A tyrosine sits on a loop of a phosphohydrolase from Clostridia, offering a binder both an aromatic ring to lean on and a backbone to hydrogen-bond with. This enzyme is our target, and the starting design is a helical minibinder of 81 residues. All structures and binding outcomes here are computed, not measured in a laboratory.

Target sequence: MNKELTREMIKYLNGDVKRINHMLKVRAFSEIIADGEKTDEKTKDVLLSAAAVHDIGIHICEKKYGSTAGCYQEKEGPDEARKLMTSLGFPKDDIERVCFLVAHHHTYTDDMSPDYRILIEADFIVNAFEDSLNEKAVRAARKNIFRTETGKKLLDEMYLGKHCEE

Starting binder: MTERERLAREASRLARRTLRDSAELRRLVEEALAAPKQSAFQEANREFMEAAARQGLAREADPVARILDRVTIFVPSDNDN

Here is the predicted structure of the unmutated complex.
């Protein structure tokens, strides 16, 4: 069912290739981290569905606010995710869990559950490139935000390898 | 000067220039920039964004909001003390 949700996200974003690619990349990194952390299949399925729709409210935010800042996406995204998942016949509990993740994916806390934590980390890995974050920001995120060993290793390999040696 | 301090100066300068019509928004930016821990930062940032939307200034506030999205990276978690 998360493959059908991914296709509905692509249709929904209607030619916004940059945002479609962002969502696909976050889904791919979410899967990599979930596998590395040995996340159970049920949690992983919910996570991959959430990754597929985590920024689904971005066009509403652009139209309504003239801004796609994280707080607005957290506010507007859940209802759109619910509509897409309901139309595909997802179980109610899965829909509500995905809506929770969409509503919080820019909010960092110390007590994040595995699916929440992995989504945050995957989204950061993609944003680090797309937003051209410098090494100081990546090291700060590694310290302040990242908690999974797999996610930290990805940061090291993708962004920090050479500078860690000096 | 730390990266957080550099970003904070940039956000404060930009807010004084672009949010001149709202003392409330400028105060909320300073509150977020002064937050010692992630929970205080998130609360002030949410209040800023909600107030910007309520005042019809979300577009004008967006550049400041984007800097705050970067500031949060450097804010300690509540348990890092």
């Amino acid at each position: 069912m998360n493959k059908e949700l991914t296709r509905e996200m692509i249709k929904y974003l209607n030619g916004d290739v940059k945002r479609i690619n962002h969502m696909l990349k976050v889904r791919a990194f979410s899967e990599i981290i979930a596998d590395g952390e040995k996340t159970d299949e049920k949690t992983k399925d919910v996570l991959l569905s959430a990754a597929a729709v985590h920024d689904i409210g971005i066009h509403i935010c652009e139209k309504k606010y003239g801004s796609t800042a994280g707080c607005y996406q957290e506010k507007e995204g859940p209802d759109e995710a619910r509509k897409l998942m309901t139309s595909l016949g997802f179980p109610k509990d899965d829909i509500e869990r995905v809506c929770f993740l969409v509503a919080h994916h820019h909010t960092y806390t110390d007590d994040m559950s595995p699916d929440y934590r992995i989504l945050i980390e995957a989204d950061f890995i993609v944003n680090a490139f797309e937003d051209s974050l410098n090494e100081k920001a990546v090291r700060a995120a590694r310290k302040n935000i990242f908690r999974t060993e797999t996610g930290k290793k990805l940061l090291d390999e993708m962004y920090l390898g050479k500078h860690c040696e000096e | 000067m730390t990266e957080r301090e550099r970003l904070a100066r940039e956000a404060s300068r930009l807010a004084r220039r672009t949010l001149r019509d709202s003392a409330e928004l400028r105060r909320l930016v300073e509150e977020a920039l002064a937050a010692p821990k992630q929970s205080a930062f998130q609360e002030a940032n949410r209040e800023f964004m909600e107030a910007a939307a309520r005042q019809g200034l979300a577009r004008e506030a967006d550049p400041v909001a984007r800097i705050l999205d970067r500031v949060t990276i450097f804010v300690p978690s509540d348990n890092d003390n």

That tyrosine is the target's Y108. The binder also covers target Y65 and Y72, and a largely nonpolar patch formed by target F124, A137, A140 and A141. Each trial mutates the parent, meaning the best design so far, and is compared with it.

## Trial 1: A65N

Binder A65, in helix 4, only grazes target A69. The thing to know about A65N is that it is predicted to strengthen the interaction, so it is carried forward.

The asparagine brushes target A69 and G70. Elsewhere, binder Q42 gains packing and a hydrogen bond with target Y108, while binder R59 and S77 lose hydrogen bonds to target Y65 and D110. The local contacts explain little, so the benefit may be indirect.

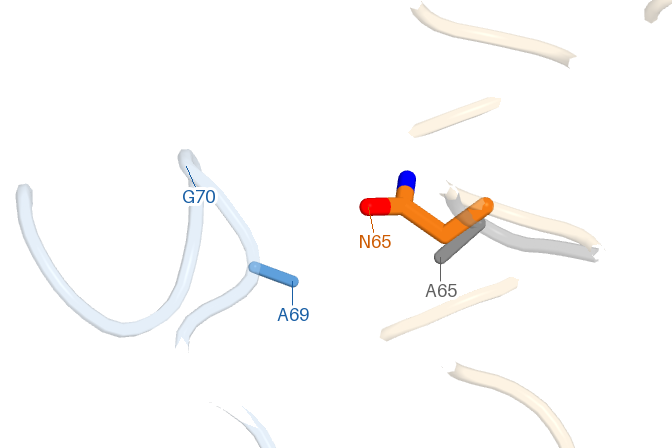
A65N beside target A69 and G70, with the old side chain gray, the new one orange and target residues blue. Here and below, any dashes link polar atoms that lie close in one sampled model; the text counts only contacts that most of the models share.

## Trial 2: E3Q, Q42S and A53K

Binder E3, in helix 1, rests against target K136. In helix 3, Q42 lies against target T107 and Y108 and hydrogen-bonds to the Y108 backbone, while A53 meets target Y65 and Y72. Predicted binding after these mutations is weaker, and the parent stays.

Q3 and K53 keep their partners, but S42 hardly reaches Y108. Serine is probably too short, though its effect is not isolated.

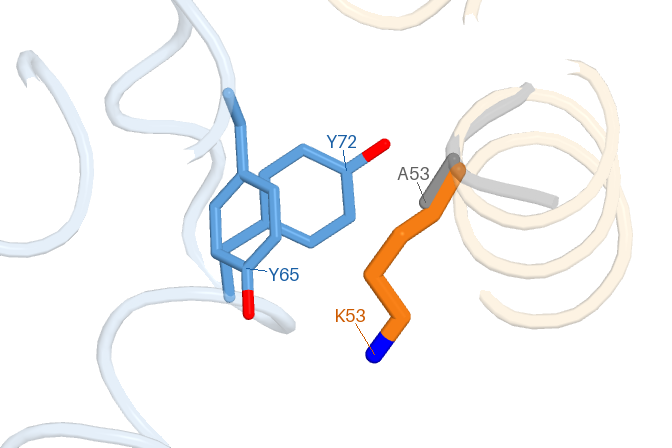
A53K with target Y65 and Y72.

## Trial 3: N79S

N79, in the binder's tail loop, sits against target D110 and hydrogen-bonds to it through both backbone and side chain. If N79S is engineered in, the target is expected to find an essentially unchanged partner. The mutation is not kept.

Serine preserves the hydrogen bonding and gives up the packing, which apparently matters little.

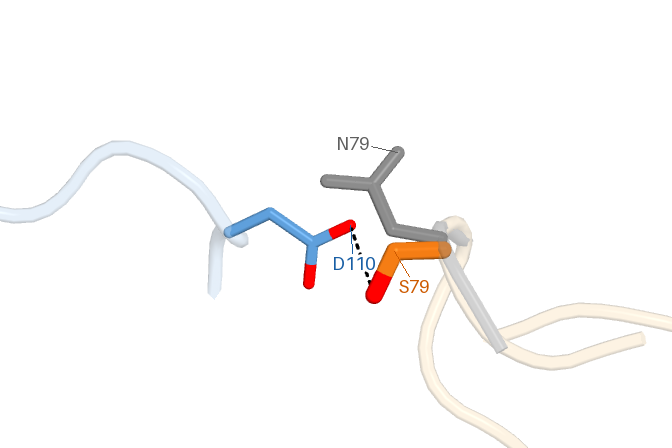
N79S with target D110.

## Trial 4: D62E, I73Y and F74W

All three sit in binder helix 4. D62 hydrogen-bonds to target S67, I73 covers the nonpolar patch, and F74 lies across target K136, A137 and A140. The modelled consequence is weakened binding, so the parent stands.

E62 and W74 retain their contacts. Y73 trades target A137 and A140 for L133, and binder Q42 lets go of target T107 and Y108. The bulkier rings may fit the patch less well, but the blame cannot be assigned to one mutation.

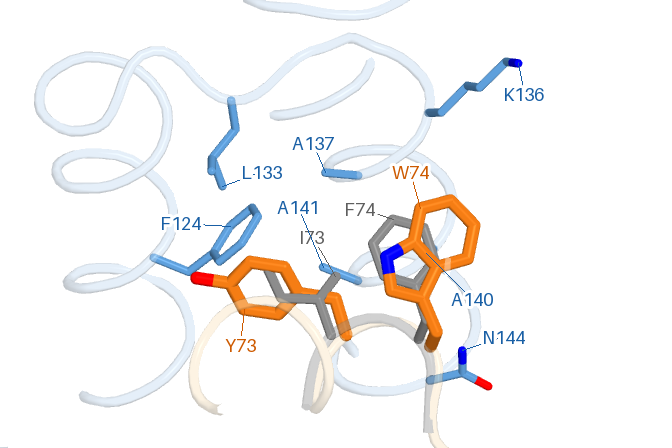
I73Y and F74W with target F124, L133, K136, A137, A140 and A141.

## Trial 5: T18V, T72L and S77P

Binder T18, in helix 1, has no lasting contact with the target. T72, in helix 4, skims target Y108, and S77, in the tail, hydrogen-bonds to target R147. The thing to know about this trio is that it strengthens the computed interaction. All three join A65N in the new parent.

L72 now presses on target Y108 and P77 on target N144, while V18 still makes no steady contact. Binder Q38 gains a hydrogen bond to the N144 backbone, and binder D78 loses one to target D110. Leucine plausibly suits the aromatic ring and proline may steady the tail, but the credit belongs to the set.

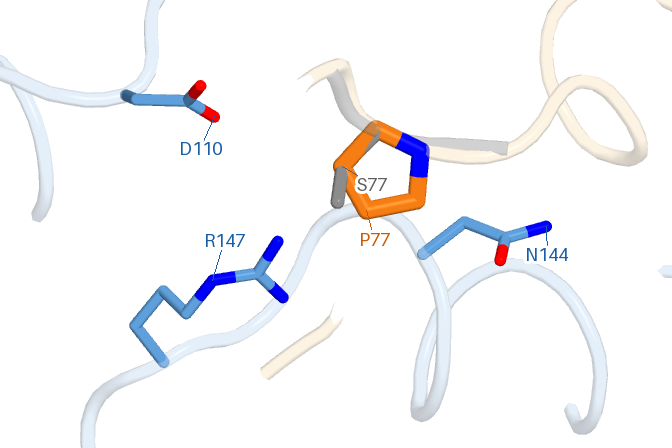
S77P with target D110, N144 and R147.

## Trial 6: F74Y

This adds a hydroxyl to the binder ring that covers target K136, A137 and A140. Predicted binding after F74Y is about the same, and phenylalanine stays.

Tyrosine keeps the packing and hydrogen-bonds to the A137 backbone. Binder E3 and N79 lose hydrogen bonds to target N134 and D110, which may offset the gain.

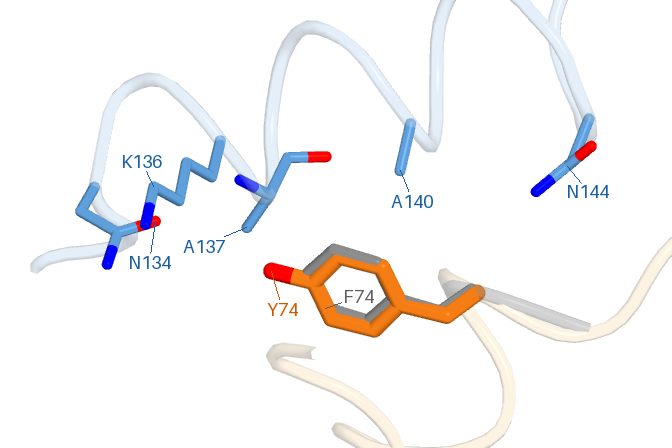
F74Y with target K136, A137 and A140.

## Trial 7: E3R, R46L and D62F

Binder E3 and D62 hydrogen-bond to target N134 and S67, respectively. R46, in helix 3, forms a salt bridge with target E74, hydrogen-bonds to T107 and leans on C71. With these mutations built in, the target is predicted to find a far looser partner, and none is kept.

R3 and L46 only brush N134 and C71. F62 spreads over target S67, T68 and A69 without a hydrogen bond, and binder M49 leaves A69. The new packing probably cannot repay the lost polar interactions.

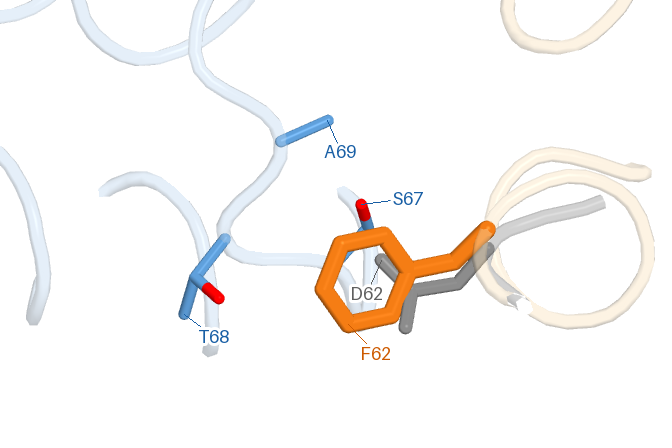
D62F with target S67, T68 and A69.

## Trial 8: A58Q

Binder A58, in helix 4, nestles against target Y65 and Y72. The computed consequence of A58Q is preserved binding, with no change of parent.

Glutamine keeps both contacts and hydrogen-bonds to the Y65 backbone, while binder R59 settles against target G66. The new bond may merely replace one with water.

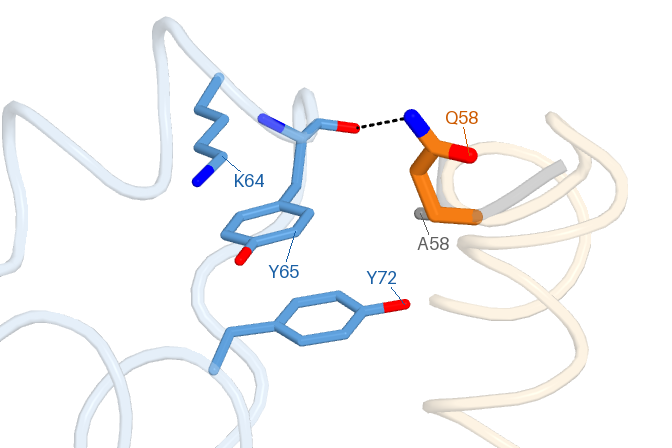
A58Q with target K64, Y65 and Y72.

## Trial 9: E3K, L72K and F74R

Positive charges replace binder E3, which bonds to target N134, L72, which rests on target Y108, and F74, which covers target K136, A137 and A140. The thing to know here is that the predicted interaction weakens. The parent is retained.

K3 loses steady contact, R74 keeps only A137, and binder I73 slips off that alanine. K72 still meets Y108 and adds a hydrogen bond to the backbone of target H106. Thinner nonpolar packing is a likely cause, perhaps along with repulsion from K136.

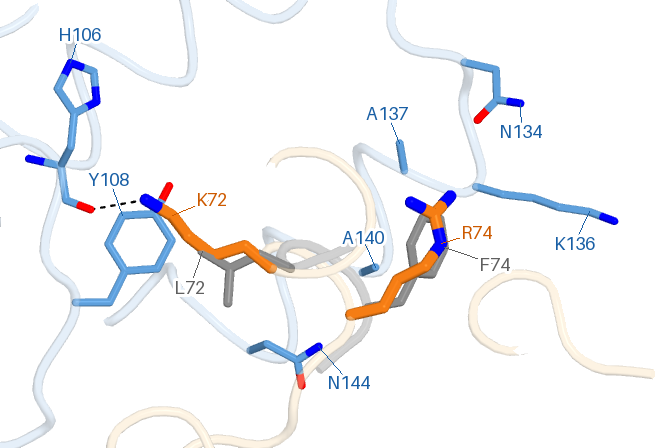
F74R and L72K with target H106, Y108, K136, A137 and A140.

## Trial 10: Q42T, P76W and D78E

Binder Q42 holds target T107 and Y108. In the tail, P76 grazes target N144, and D78 sits near the like charge of target D110. Modelled binding after these mutations is far weaker, so they are dropped.

W76 packs against target Y108, N144 and I145 and bonds to the N144 backbone, but T42 and E78 make no stable contact. Binder Q38 and P77 also lose their hold on N144. Tryptophan may displace useful neighbors, and threonine, like serine earlier, looks too short at position 42.

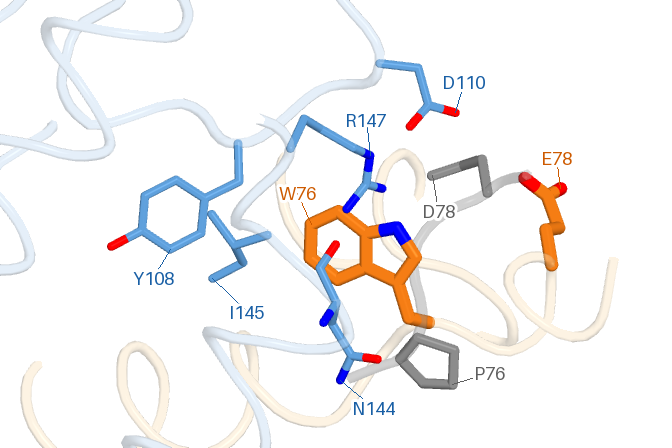
P76W and D78E with target Y108, D110, N144 and I145.

## Trial 11: Q38L, M49L and N79K

In binder helix 3, Q38 touches target Y108 and bonds to the N144 backbone, while M49 fits against target A69, C71 and Y72. Binder N79 holds target D110. Given these mutations, the target is expected to find a much looser partner. The parent remains.

The binder shifts position. L38 keeps Y108, but neither L49 nor K79 stays in contact. Branched leucine may not fit where flexible methionine does, and losing two anchors together could explain the shift.

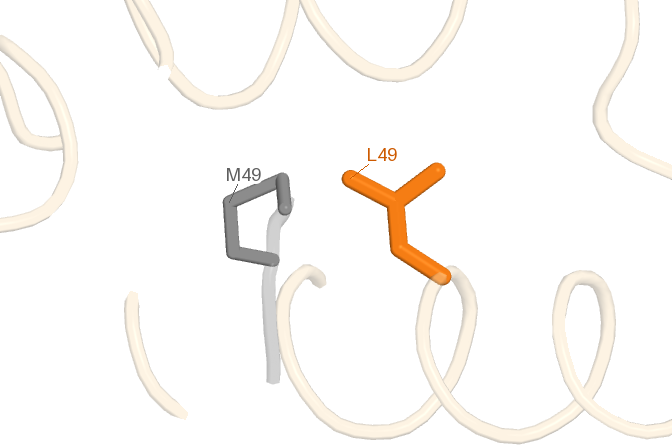
M49L, with the old binder laid onto the new pose and no target residue close enough to draw.

## Trial 12: Q38R, A58G and F74Y

Binder Q38 spans target Y108 and N144, A58 meets target Y65 and Y72, and F74 covers target K136, A137 and A140. The predicted consequence is roughly preserved binding, and the set is not adopted.

R38 adds a salt bridge to target D110, and Y74 again bonds to the A137 backbone. G58 only skims the tyrosines, and binder E3 loses its bond to target N134. Gains and losses may cancel.

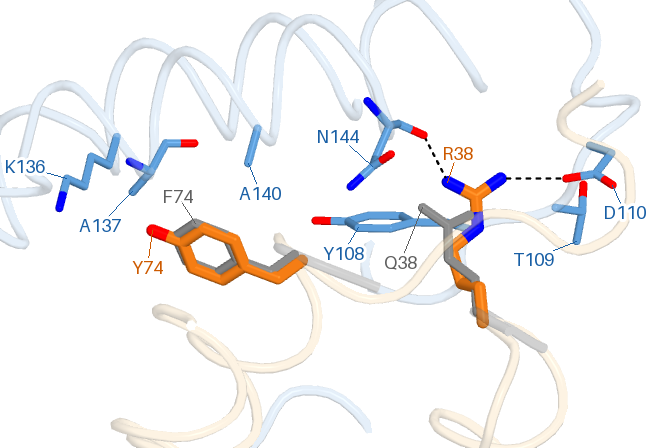
F74Y and Q38R with target Y108, D110, K136, A137, A140 and N144.

## Trial 13: Q42E

An acid replaces the binder amide that lies against target T107 and Y108. The thing to know about Q42E is that it leaves the modelled interaction much as it is. Glutamine stays.

Glutamate keeps both the packing and the hydrogen bond to the Y108 backbone. Alongside the serine and threonine results, this suggests that reach matters more than charge here.

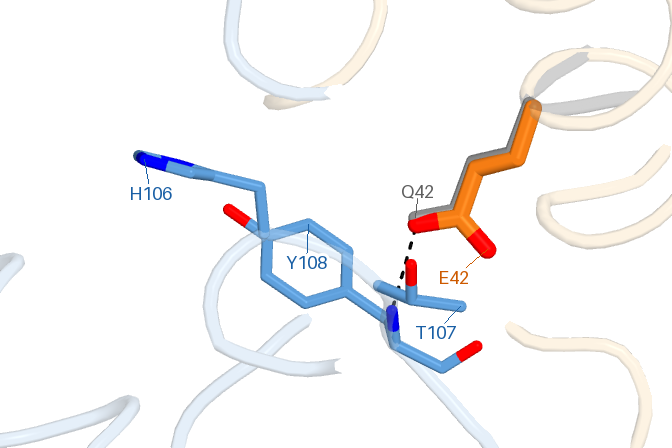
Q42E with target H106, T107 and Y108.

## Trial 14: D62T

Binder D62 both touches and hydrogen-bonds to target S67. Computed binding after D62T is about the same, so aspartate remains.

Threonine keeps the bond but not the packing, and binder M49 loses contact with target A69. A small polar side chain seems sufficient at position 62.

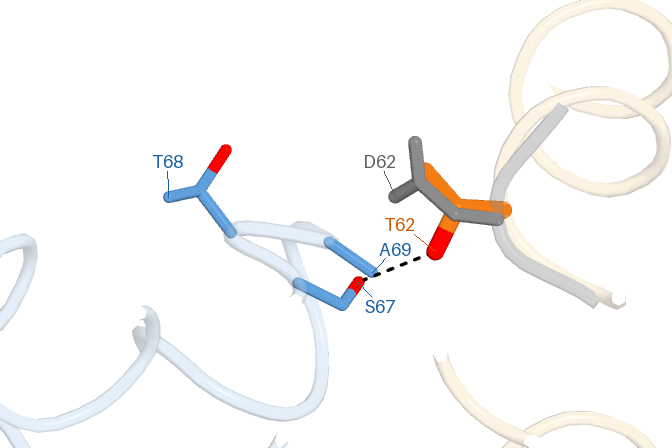
D62T with target S67, T68 and A69.

## Trial 15: Q38V

Binder Q38 rests on target Y108 and bonds to the backbone of target N144. If Q38V is engineered in, the target is predicted to find a much unchanged partner, and the parent is kept.

Valine holds Y108 without the N144 bond, while binder Q42 gains a bond to the backbone of target H106. The lost bond appears dispensable, or at least replaceable.

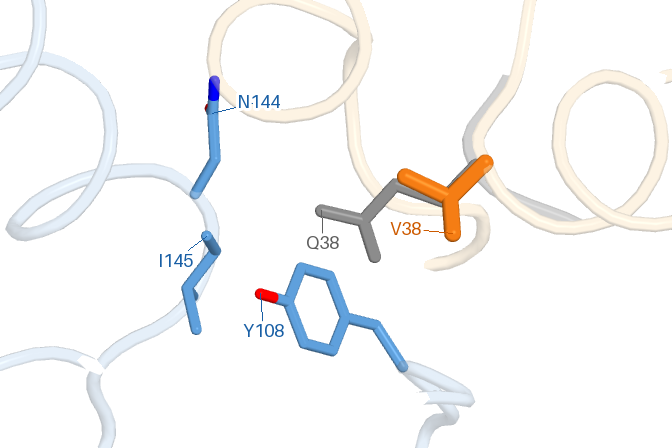
Q38V with target Y108, N144 and I145.

## What this target wants

The best design comes from trial 5. It carries A65N, T18V, T72L and S77P, has a confidently modelled interface, and is predicted to bind better than the start.

Final binder: MTERERLAREASRLARRVLRDSAELRRLVEEALAAPKQSAFQEANREFMEAAARQGLAREADPVNRILDRVLIFVPPDNDN

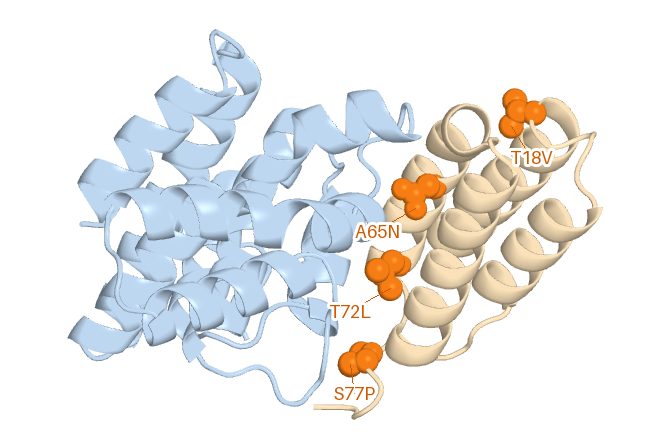
The whole final complex, with the target pale blue, the binder pale orange and side chains that differ from the start as orange spheres.

Around target Y108, the predictions favor a long hydrogen-bonding side chain, glutamine or glutamate, at binder position 42. Leucine at 72 and proline at 77 are favored as part of a set with valine at 18, and asparagine at 65 helps on its own. On the nonpolar patch, they favor binder I73 with phenylalanine or tyrosine at 74.

They also favor keeping binder R46 opposite target E74 and binder M49 against target C71 and Y72, although that evidence, as for I73, comes from combined mutations. Small hydrogen-bonding residues suit binder positions 62 and 79, which face target S67 and D110. Binder positions 38 and 58 tolerate variety.

The combinations predicted to bind less well shorten binder position 42, put bulkier rings at 73, 74 or 76, place positive charges at 3 and 74, or strip the contacts at 46, 49 and 79. An added hydrogen bond or salt bridge does not reliably improve predicted binding, so protect the existing anchors first.